At the heart of this site sits an aspartate, exposed on a helix, with four side chains of our starting nanobody gathered around it. It belongs to the target, a DUF86 domain-containing protein from Cytophagales, which offers us a largely helical surface of acidic residues and a few leucines. Every structure and every effect on binding here is computed, not measured.

Here is the target: MKKHLGNEARLRHILEAIDYIQEFSTGKTKKDLYEEPIYRFAIERQLEIIGEAANALSEDLTTKYPADWRKIVAFRNFIVHEYFGVDLELVWDIIANKIQPLQQTVLFILDSEFTG

And here is the starting nanobody: QVQLQESGGGLVQPGSSLRLSCAASGFNFQYRHMHWVRQAPGKGPEWVSIIRGIRGTTNYATSVKGRFSISRDNPSKTLYLQMNSLRPEDSAVYYCARLKNGYYSYGPSVIGLAYRGQGTQVTVSS

Modelled complex:
């Protein structure tokens, strides 16, 4: 039976986006986020992907595995209109402090629900 | 419980090839980055290679790039290292490795690679 079809794919998208964020951020500092547009835009795209994938997870899954899902879905809101800017302090906090716990949660869900 | 078991080592002449295998169990292998590290007698561990869990992309230590190839077979939960054009300086115990939960690394580093098997000896000698 296809009990979790769609949820597994969305969790994989989250993991892939996290992997990109961590790779792009290797050797980077907050200063680089402010000063390097290519790095900044790459991060923003990955955050959008994470937010979209999290938004598409079933309510059953997100209820069974508590996390700050509403905040995670909000990652998609870092798509920047150049005129209004982006809260890069918040973006950096996500990179430095939120991505790793999310990665561990997603890996835990995959281990628990999709063993193979 | 995470278990890793390496095999395929041996004594070979310079220029030879060997293929190492690593059987994995106790975790969702397909989503985990897997590494090879090696340790020569009297030296600290040296990172050799990574293959990423989702993206499947690879990277190598400069000393082995172009000669070694890492690969994985997710259905059989097996990691491989194809070693070509072996040199005496490649002689070492080779370990497959995985990061401890709560750690990550995307650079050439052995830090946090706490899950390892018993290792397999590769000796390259004329």
């Amino acid at each position: 039976m296809k009990k979790h079809l769609g949820n597994e794919a969305r969790l994989r998208h989250i993991l892939e986006a996290i992997d990109y964020i961590q790779e792009f951020s290797t050797g980077k500092t907050k200063k680089d986020l402010y000063e390097e547009p290519i790095y900044r835009f790459a991060i923003e795209r990955q955050l959008e992907i994470i937010g979209e994938a999290a938004n598409a997870l079933s309510e059953d899954l997100t209820t069974k595995y508590p996390a700050d899902w509403r905040k995670i879905v909000a990652f998609r809101n870092f798509i920047v209109h150049e005129y209004f800017g982006v809260d890069l302090e918040l973006v950096w906090d996500i990179i430095a402090n939120k991505i790793q716990p999310l990665q561990q949660t997603v890996l835990f869900i995959l281990d628990s629900e999709f063993t193979g | 419980q995470v278990q890793l078991q390496e095999s395929g080592g041996g004594l070979v002449q310079p220029g030879s090839s060997l293929r190492l295998s690593c059987a994995a169990s106790g975790f969702n292998f397909q989503y985990r980055h897997m590494h090879w590290v090696r340790q020569a007698p009297g030296k600290g561990p040296e990172w050799v290679s990574i293959i990423r869990g989702i993206r499947g992309t690879t990277n190598y230590a400069t000393s082995v790039k172009g000669r070694f190839s890492i690969s994985r077979d997710n259905p059989s939960k097996t990691l491989y290292l194809q070693m070509n054009s072996l040199r005496p300086e490649d002689s070492a115990v080779y370990y497959c490795a995985r990061l401890k939960n709560g750690y990550y690394s995307y650079g050439p580093s052995v830090i946090g690679l706490a899950y390892r098997g018993q290792g397999t000896q590769v000796t390259v000698s004329s």

We number straight along each chain, with no antibody scheme. Every substitution is in the binder, and each mutant is built on and compared with the current lead, the best design so far.

## Y31N in CDR1

Introduce Y31N and what you get is a steep decline in predicted binding. The binder's Tyr31 hydrogen-bonds to the target's Glu8 and rests against Arg12, Leu15 and Leu110. The mutant cannot be placed reliably, but asparagine is presumably too short to do either job well.

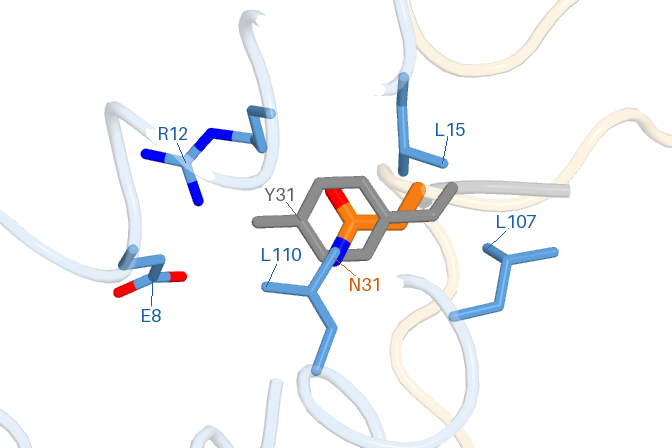
Y31N, with the old side chain gray, the new one orange, and target residues including Glu8, Arg12, Leu15 and Leu110 blue. Each close-up shows one of several predicted models, with close polar atoms joined by dashes; some don't hold up in repeat predictions, and the text doesn't count them.

## R52Y in CDR2

The R52Y mutant is expected to bind less avidly than the current lead. The binder's Arg52 forms a salt bridge with that central aspartate, the target's Asp19. A neutral ring may suit these acidic surroundings less well, though the mutant's pose is too uncertain to tell.

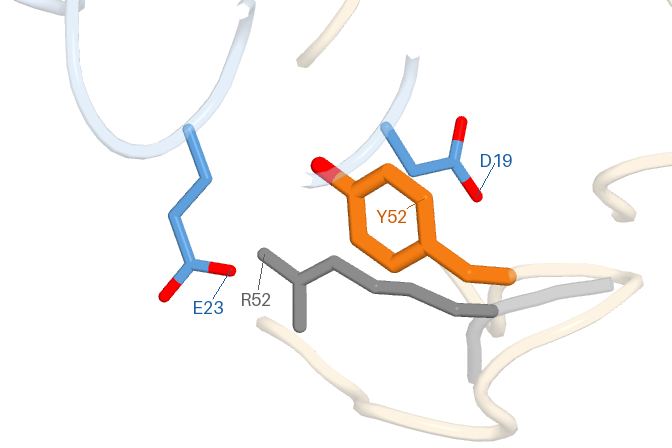
R52Y beside the target's Asp19 and Glu23.

## R55Y in CDR2

According to the prediction, R55Y binds far worse than the current lead. The binder's Arg55 lies along the target's Glu16, Asp19 and Tyr20, forming salt bridges with both Asp19 and Glu23. Again we have no dependable pose, but tyrosine cannot supply that charge, which probably accounts for the drop.

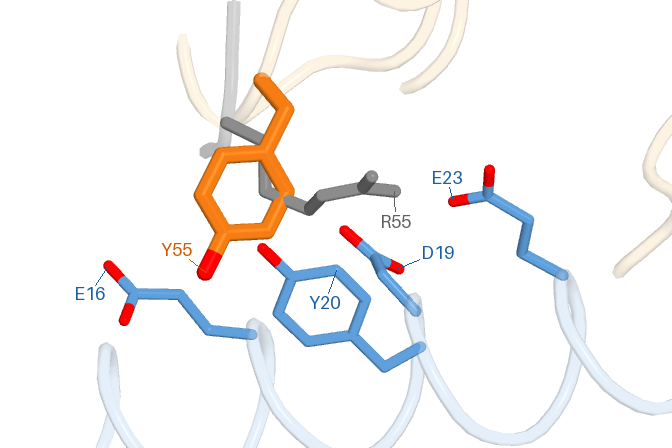
R55Y with the target's Glu16, Asp19, Tyr20 and Glu23.

## H33R in CDR1

Introduce H33R and predicted binding declines. Histidine hydrogen-bonds to the target's Asp19, whereas arginine makes a salt bridge there and a hydrogen bond to Gln22. Elsewhere, the binder's Asn28 and Ile54 gain packing while its Tyr104 and Tyr106 lose contacts. This mixed exchange doesn't explain the result, but notice that a new salt bridge guarantees nothing.

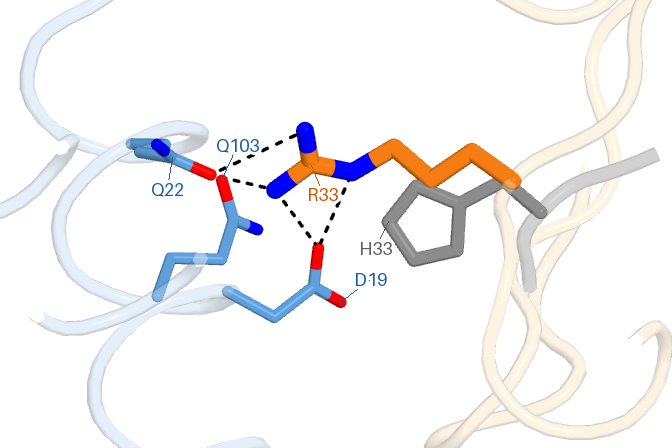
H33R near the target's Asp19, Gln22 and Gln103.

## Y103G in CDR3

The Y103G mutant is predicted to bind more avidly than the current lead. The tyrosine only grazes the target's Gln100 and Gln104. Without it, the backbones of the binder's Gly102 and Gly103 both hydrogen-bond to the target's Gln103, although the binder's Tyr104 and Tyr106 give up the same contacts as in H33R. Glycine's small size and flexibility plausibly let the loop settle against the helix. We carry Y103G forward.

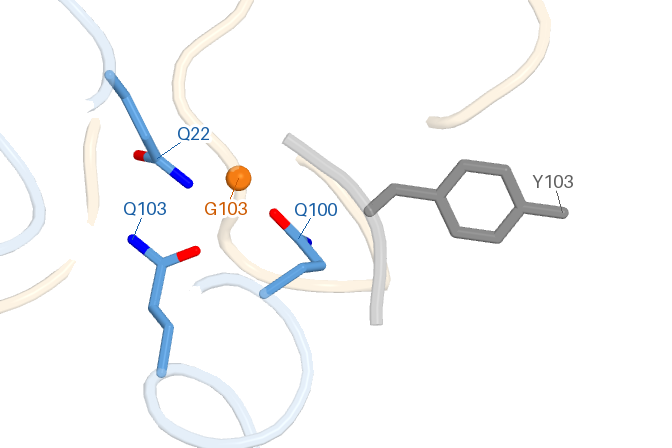
Y103G, with the old binder laid onto the new pose, near the target's Gln22, Gln100 and Gln103.

## R55K in CDR2

By the prediction, R55K binds worse than the current lead. Lysine touches the target's Tyr20 and hydrogen-bonds to it, but arginine's salt bridges to Asp19 and Glu23 are gone. So charge alone seems insufficient: arginine's broad guanidinium group can span two carboxylates more readily than lysine's single amine.

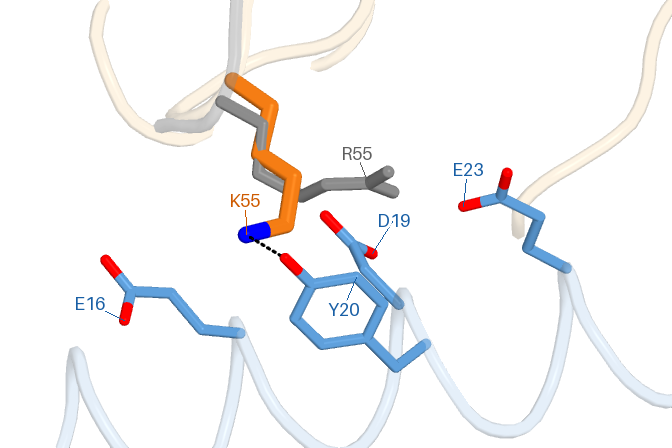
R55K among the target's Glu16, Asp19, Tyr20 and Glu23.

## I111P in CDR3

Put in I111P and you get essentially no shift in computed binding. Neither isoleucine nor proline keeps a lasting contact with the target, which may be why so different a residue is tolerated. We stay with isoleucine.

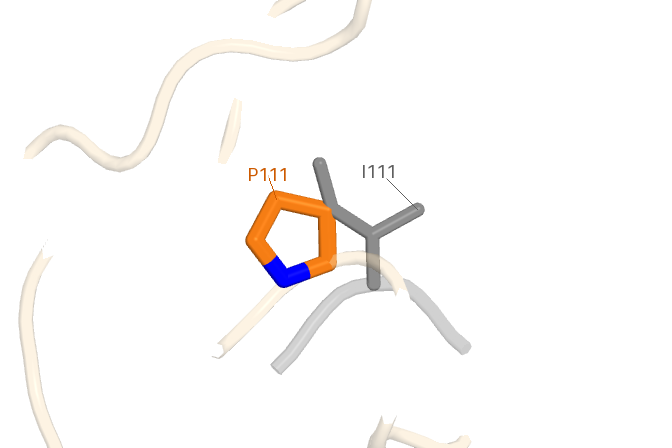
I111P, with no target residue close enough to draw.

## Q30L in CDR1

The Q30L mutant is expected to bind less avidly than the current lead. Glutamine brushes the target's Glu8, while leucine finds no stable partner, and the binder's Asn28 loses its hydrogen bond to the backbone of the target's Leu110. Perhaps this peripheral residue helps position its neighbours.

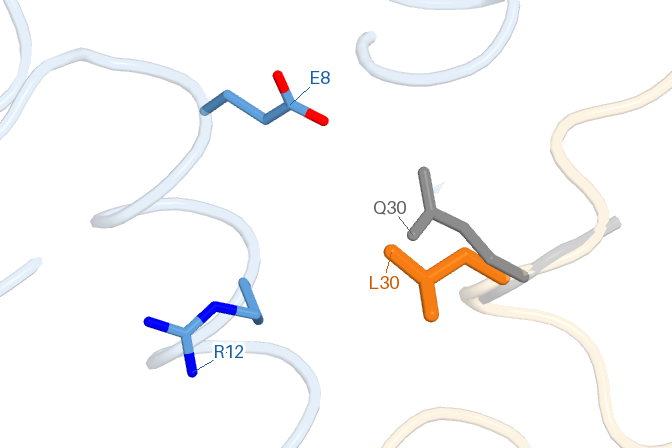
Q30L near the target's Glu8 and Arg12.

## N101R in CDR3

According to the prediction, N101R binds worse than the current lead. Asparagine lightly touches the target's Gln100 and Gln104. Arginine holds on to nothing consistently, and the backbone hydrogen bond from the binder's Gly102 to the target's Gln103 disappears. The longer side chain may disturb how the loop sits.

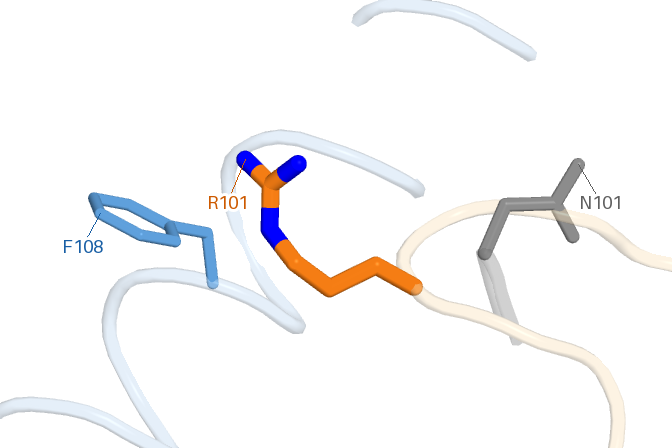
N101R, with the old binder laid onto the new pose, near the target's Phe108.

## R32V in CDR1

Introduce R32V and modelled binding falls sharply. In the current lead, Arg32 leans on the target's Leu107 and forms a salt bridge with Asp111. Valine keeps neither contact, probably because it is short and nonpolar. The binder's Lys77 and Gly102 also lose hydrogen bonds to the target.

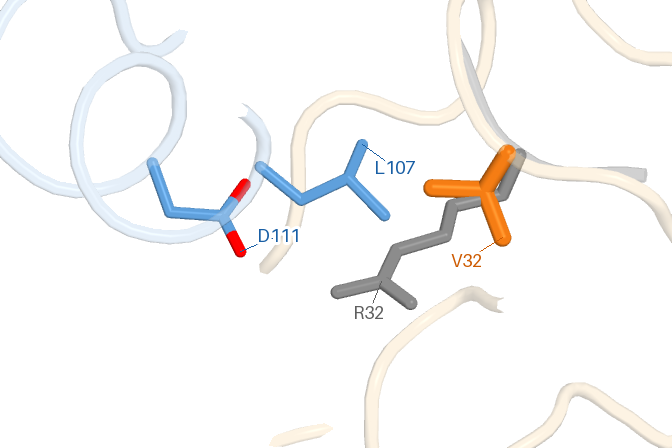
R32V beside the target's Leu107 and Asp111.

## R32H in CDR1

The R32H mutant is predicted to bind more avidly than the current lead. Histidine still covers the target's Leu107 and replaces the salt bridge to Asp111 with a hydrogen bond. Around it, the binder's Asn28 and Tyr31 gain packing and Asn101 gains a backbone hydrogen bond, while His33 and Lys77 lose hydrogen bonds. Taken with valine, this suggests that the position needs packing plus a polar group, and can do without a salt bridge. R32H joins Y103G in the current lead.

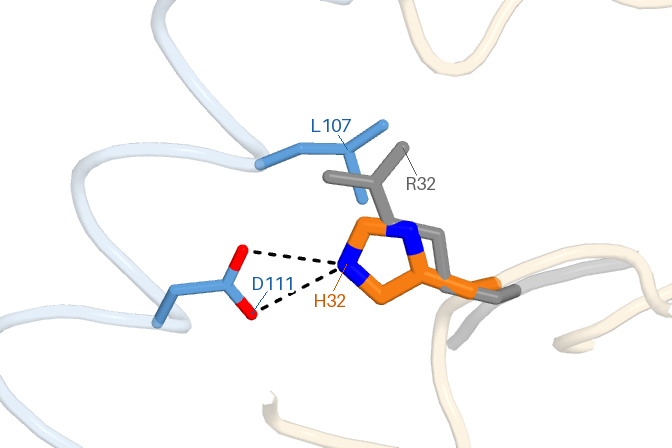
R32H beside the target's Leu107 and Asp111.

## Y31F in CDR1

The prediction has Y31F binding far worse than the current lead. Phenylalanine still lies against the target's Arg12, Leu15 and Leu110, but loses both the hydrogen bond and the packing with Glu8. A few contacts shift elsewhere, yet all we have removed is a hydroxyl, so its bond to the glutamate looks like an important anchor.

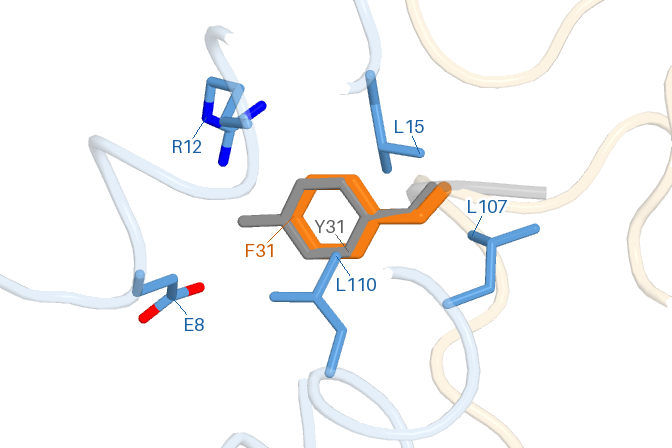
Y31F with the target's Glu8, Arg12, Leu15, Leu107 and Leu110.

## N28S in CDR1

Make the N28S substitution and you get a decline in predicted binding. Asparagine hydrogen-bonds to the target's backbone at Leu110 and Phe114. Serine keeps the first of these and adds a side-chain bond to Asp111, but misses Phe114, and the binder's Asn101 loses contacts too. Asparagine's longer amide seems better suited to linking the target's helix with the loop that follows.

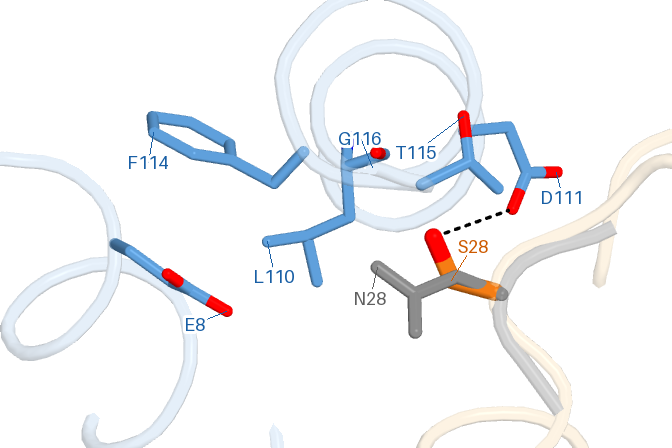
N28S near the target's Leu110, Asp111 and Phe114.

## G53S in CDR2

The G53S mutant is expected to bind more avidly than the current lead. Glycine makes no persistent contact, and serine only skims the target's Asp19. The larger changes lie elsewhere: the binder's His32 and Tyr104 settle against the target's Asp111 and Glu23, respectively, and framework Lys77 regains its hydrogen bond to the backbone of the target's Gly116. The binder's Arg52, meanwhile, loses its salt bridge. Serine may act indirectly, by restricting the loop's shape. We carry G53S forward.

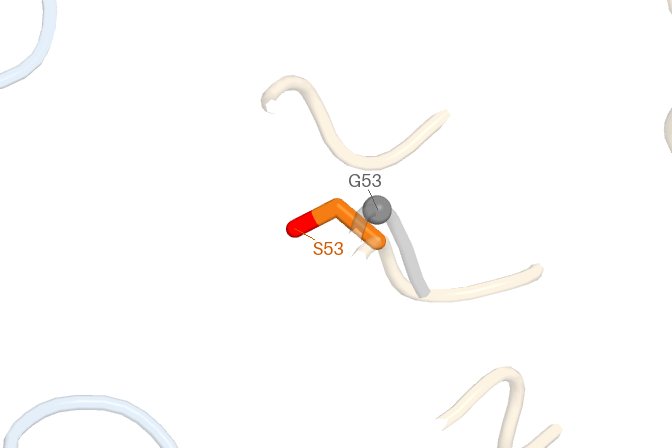
G53S, with no target residue near enough to be drawn.

## R55Y alongside Ser53

According to the prediction, R55Y in this new background binds far worse than the current lead. This time we can inspect the pose: tyrosine rests on the target's Asp19 and Tyr20 and hydrogen-bonds to the backbone of Glu16. The binder's Arg52 even takes over the salt bridges that Arg55 made to the target's Asp19 and Glu23. Apparently it matters which position supplies the arginine.

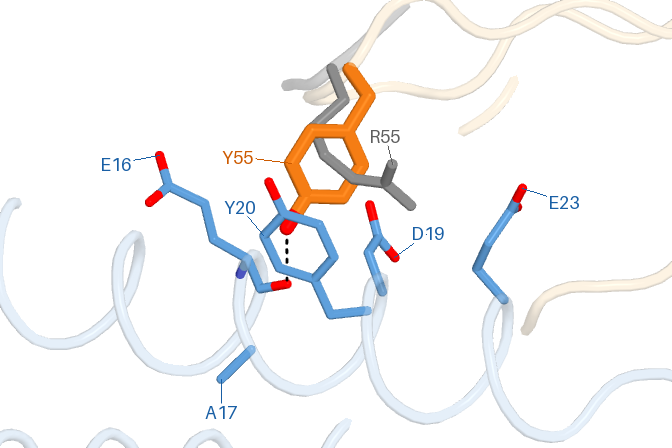
R55Y with the target's Glu16, Ala17, Asp19, Tyr20 and Glu23.

## What this target wants

The best design of the series combines Y103G, R32H and G53S. It is predicted to bind far better than the start, with a confidently modelled interface.

Here is its sequence: QVQLQESGGGLVQPGSSLRLSCAASGFNFQYHHMHWVRQAPGKGPEWVSIIRSIRGTTNYATSVKGRFSISRDNPSKTLYLQMNSLRPEDSAVYYCARLKNGGYSYGPSVIGLAYRGQGTQVTVSS

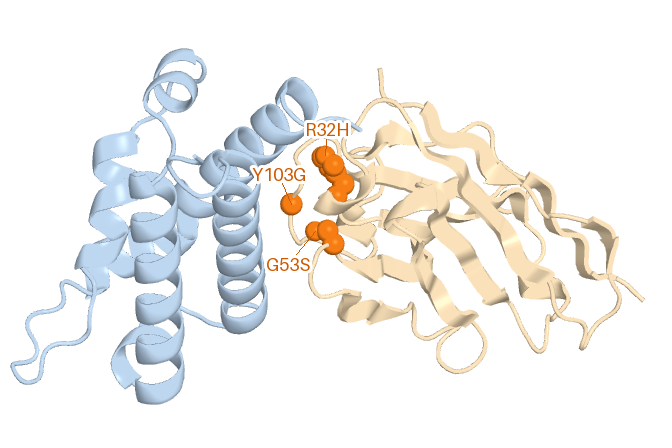
The whole final complex, with the target pale blue, the binder pale orange and the side chains that differ from the start as orange spheres.

So what do the predictions favour? In the binder's CDR1, they favour tyrosine at 31, with its ring on the target's Arg12, Leu15 and Leu110 and its hydroxyl on Glu8. At 32 they prefer a side chain that both packs and makes a polar contact, with histidine the best of those tried against the target's Leu107 and Asp111. At 28 they favour an amide that reaches the target's backbone.

In CDR2, they favour arginine at 55, spanning the target's Asp19 and Glu23. Beside it, the binder's Ile54, never varied here, supplies hydrophobic packing, and serine is preferred to glycine at 53. In CDR3, glycine is preferred to tyrosine at 103, while the binder's Asn101 meets the target's Gln104 and its Tyr104 lies against the target's Gln22 and Glu23.

The predictions argue against shortening the binder's side chains at 28 and 31, placing valine at 32 or leucine at 30, and replacing the arginines at 52 and 55. Nor do they reward positive charge just anywhere on this acidic surface: arginine fares worse at both 33 and 101. Reach and hydrogen-bond geometry appear to count as much as charge.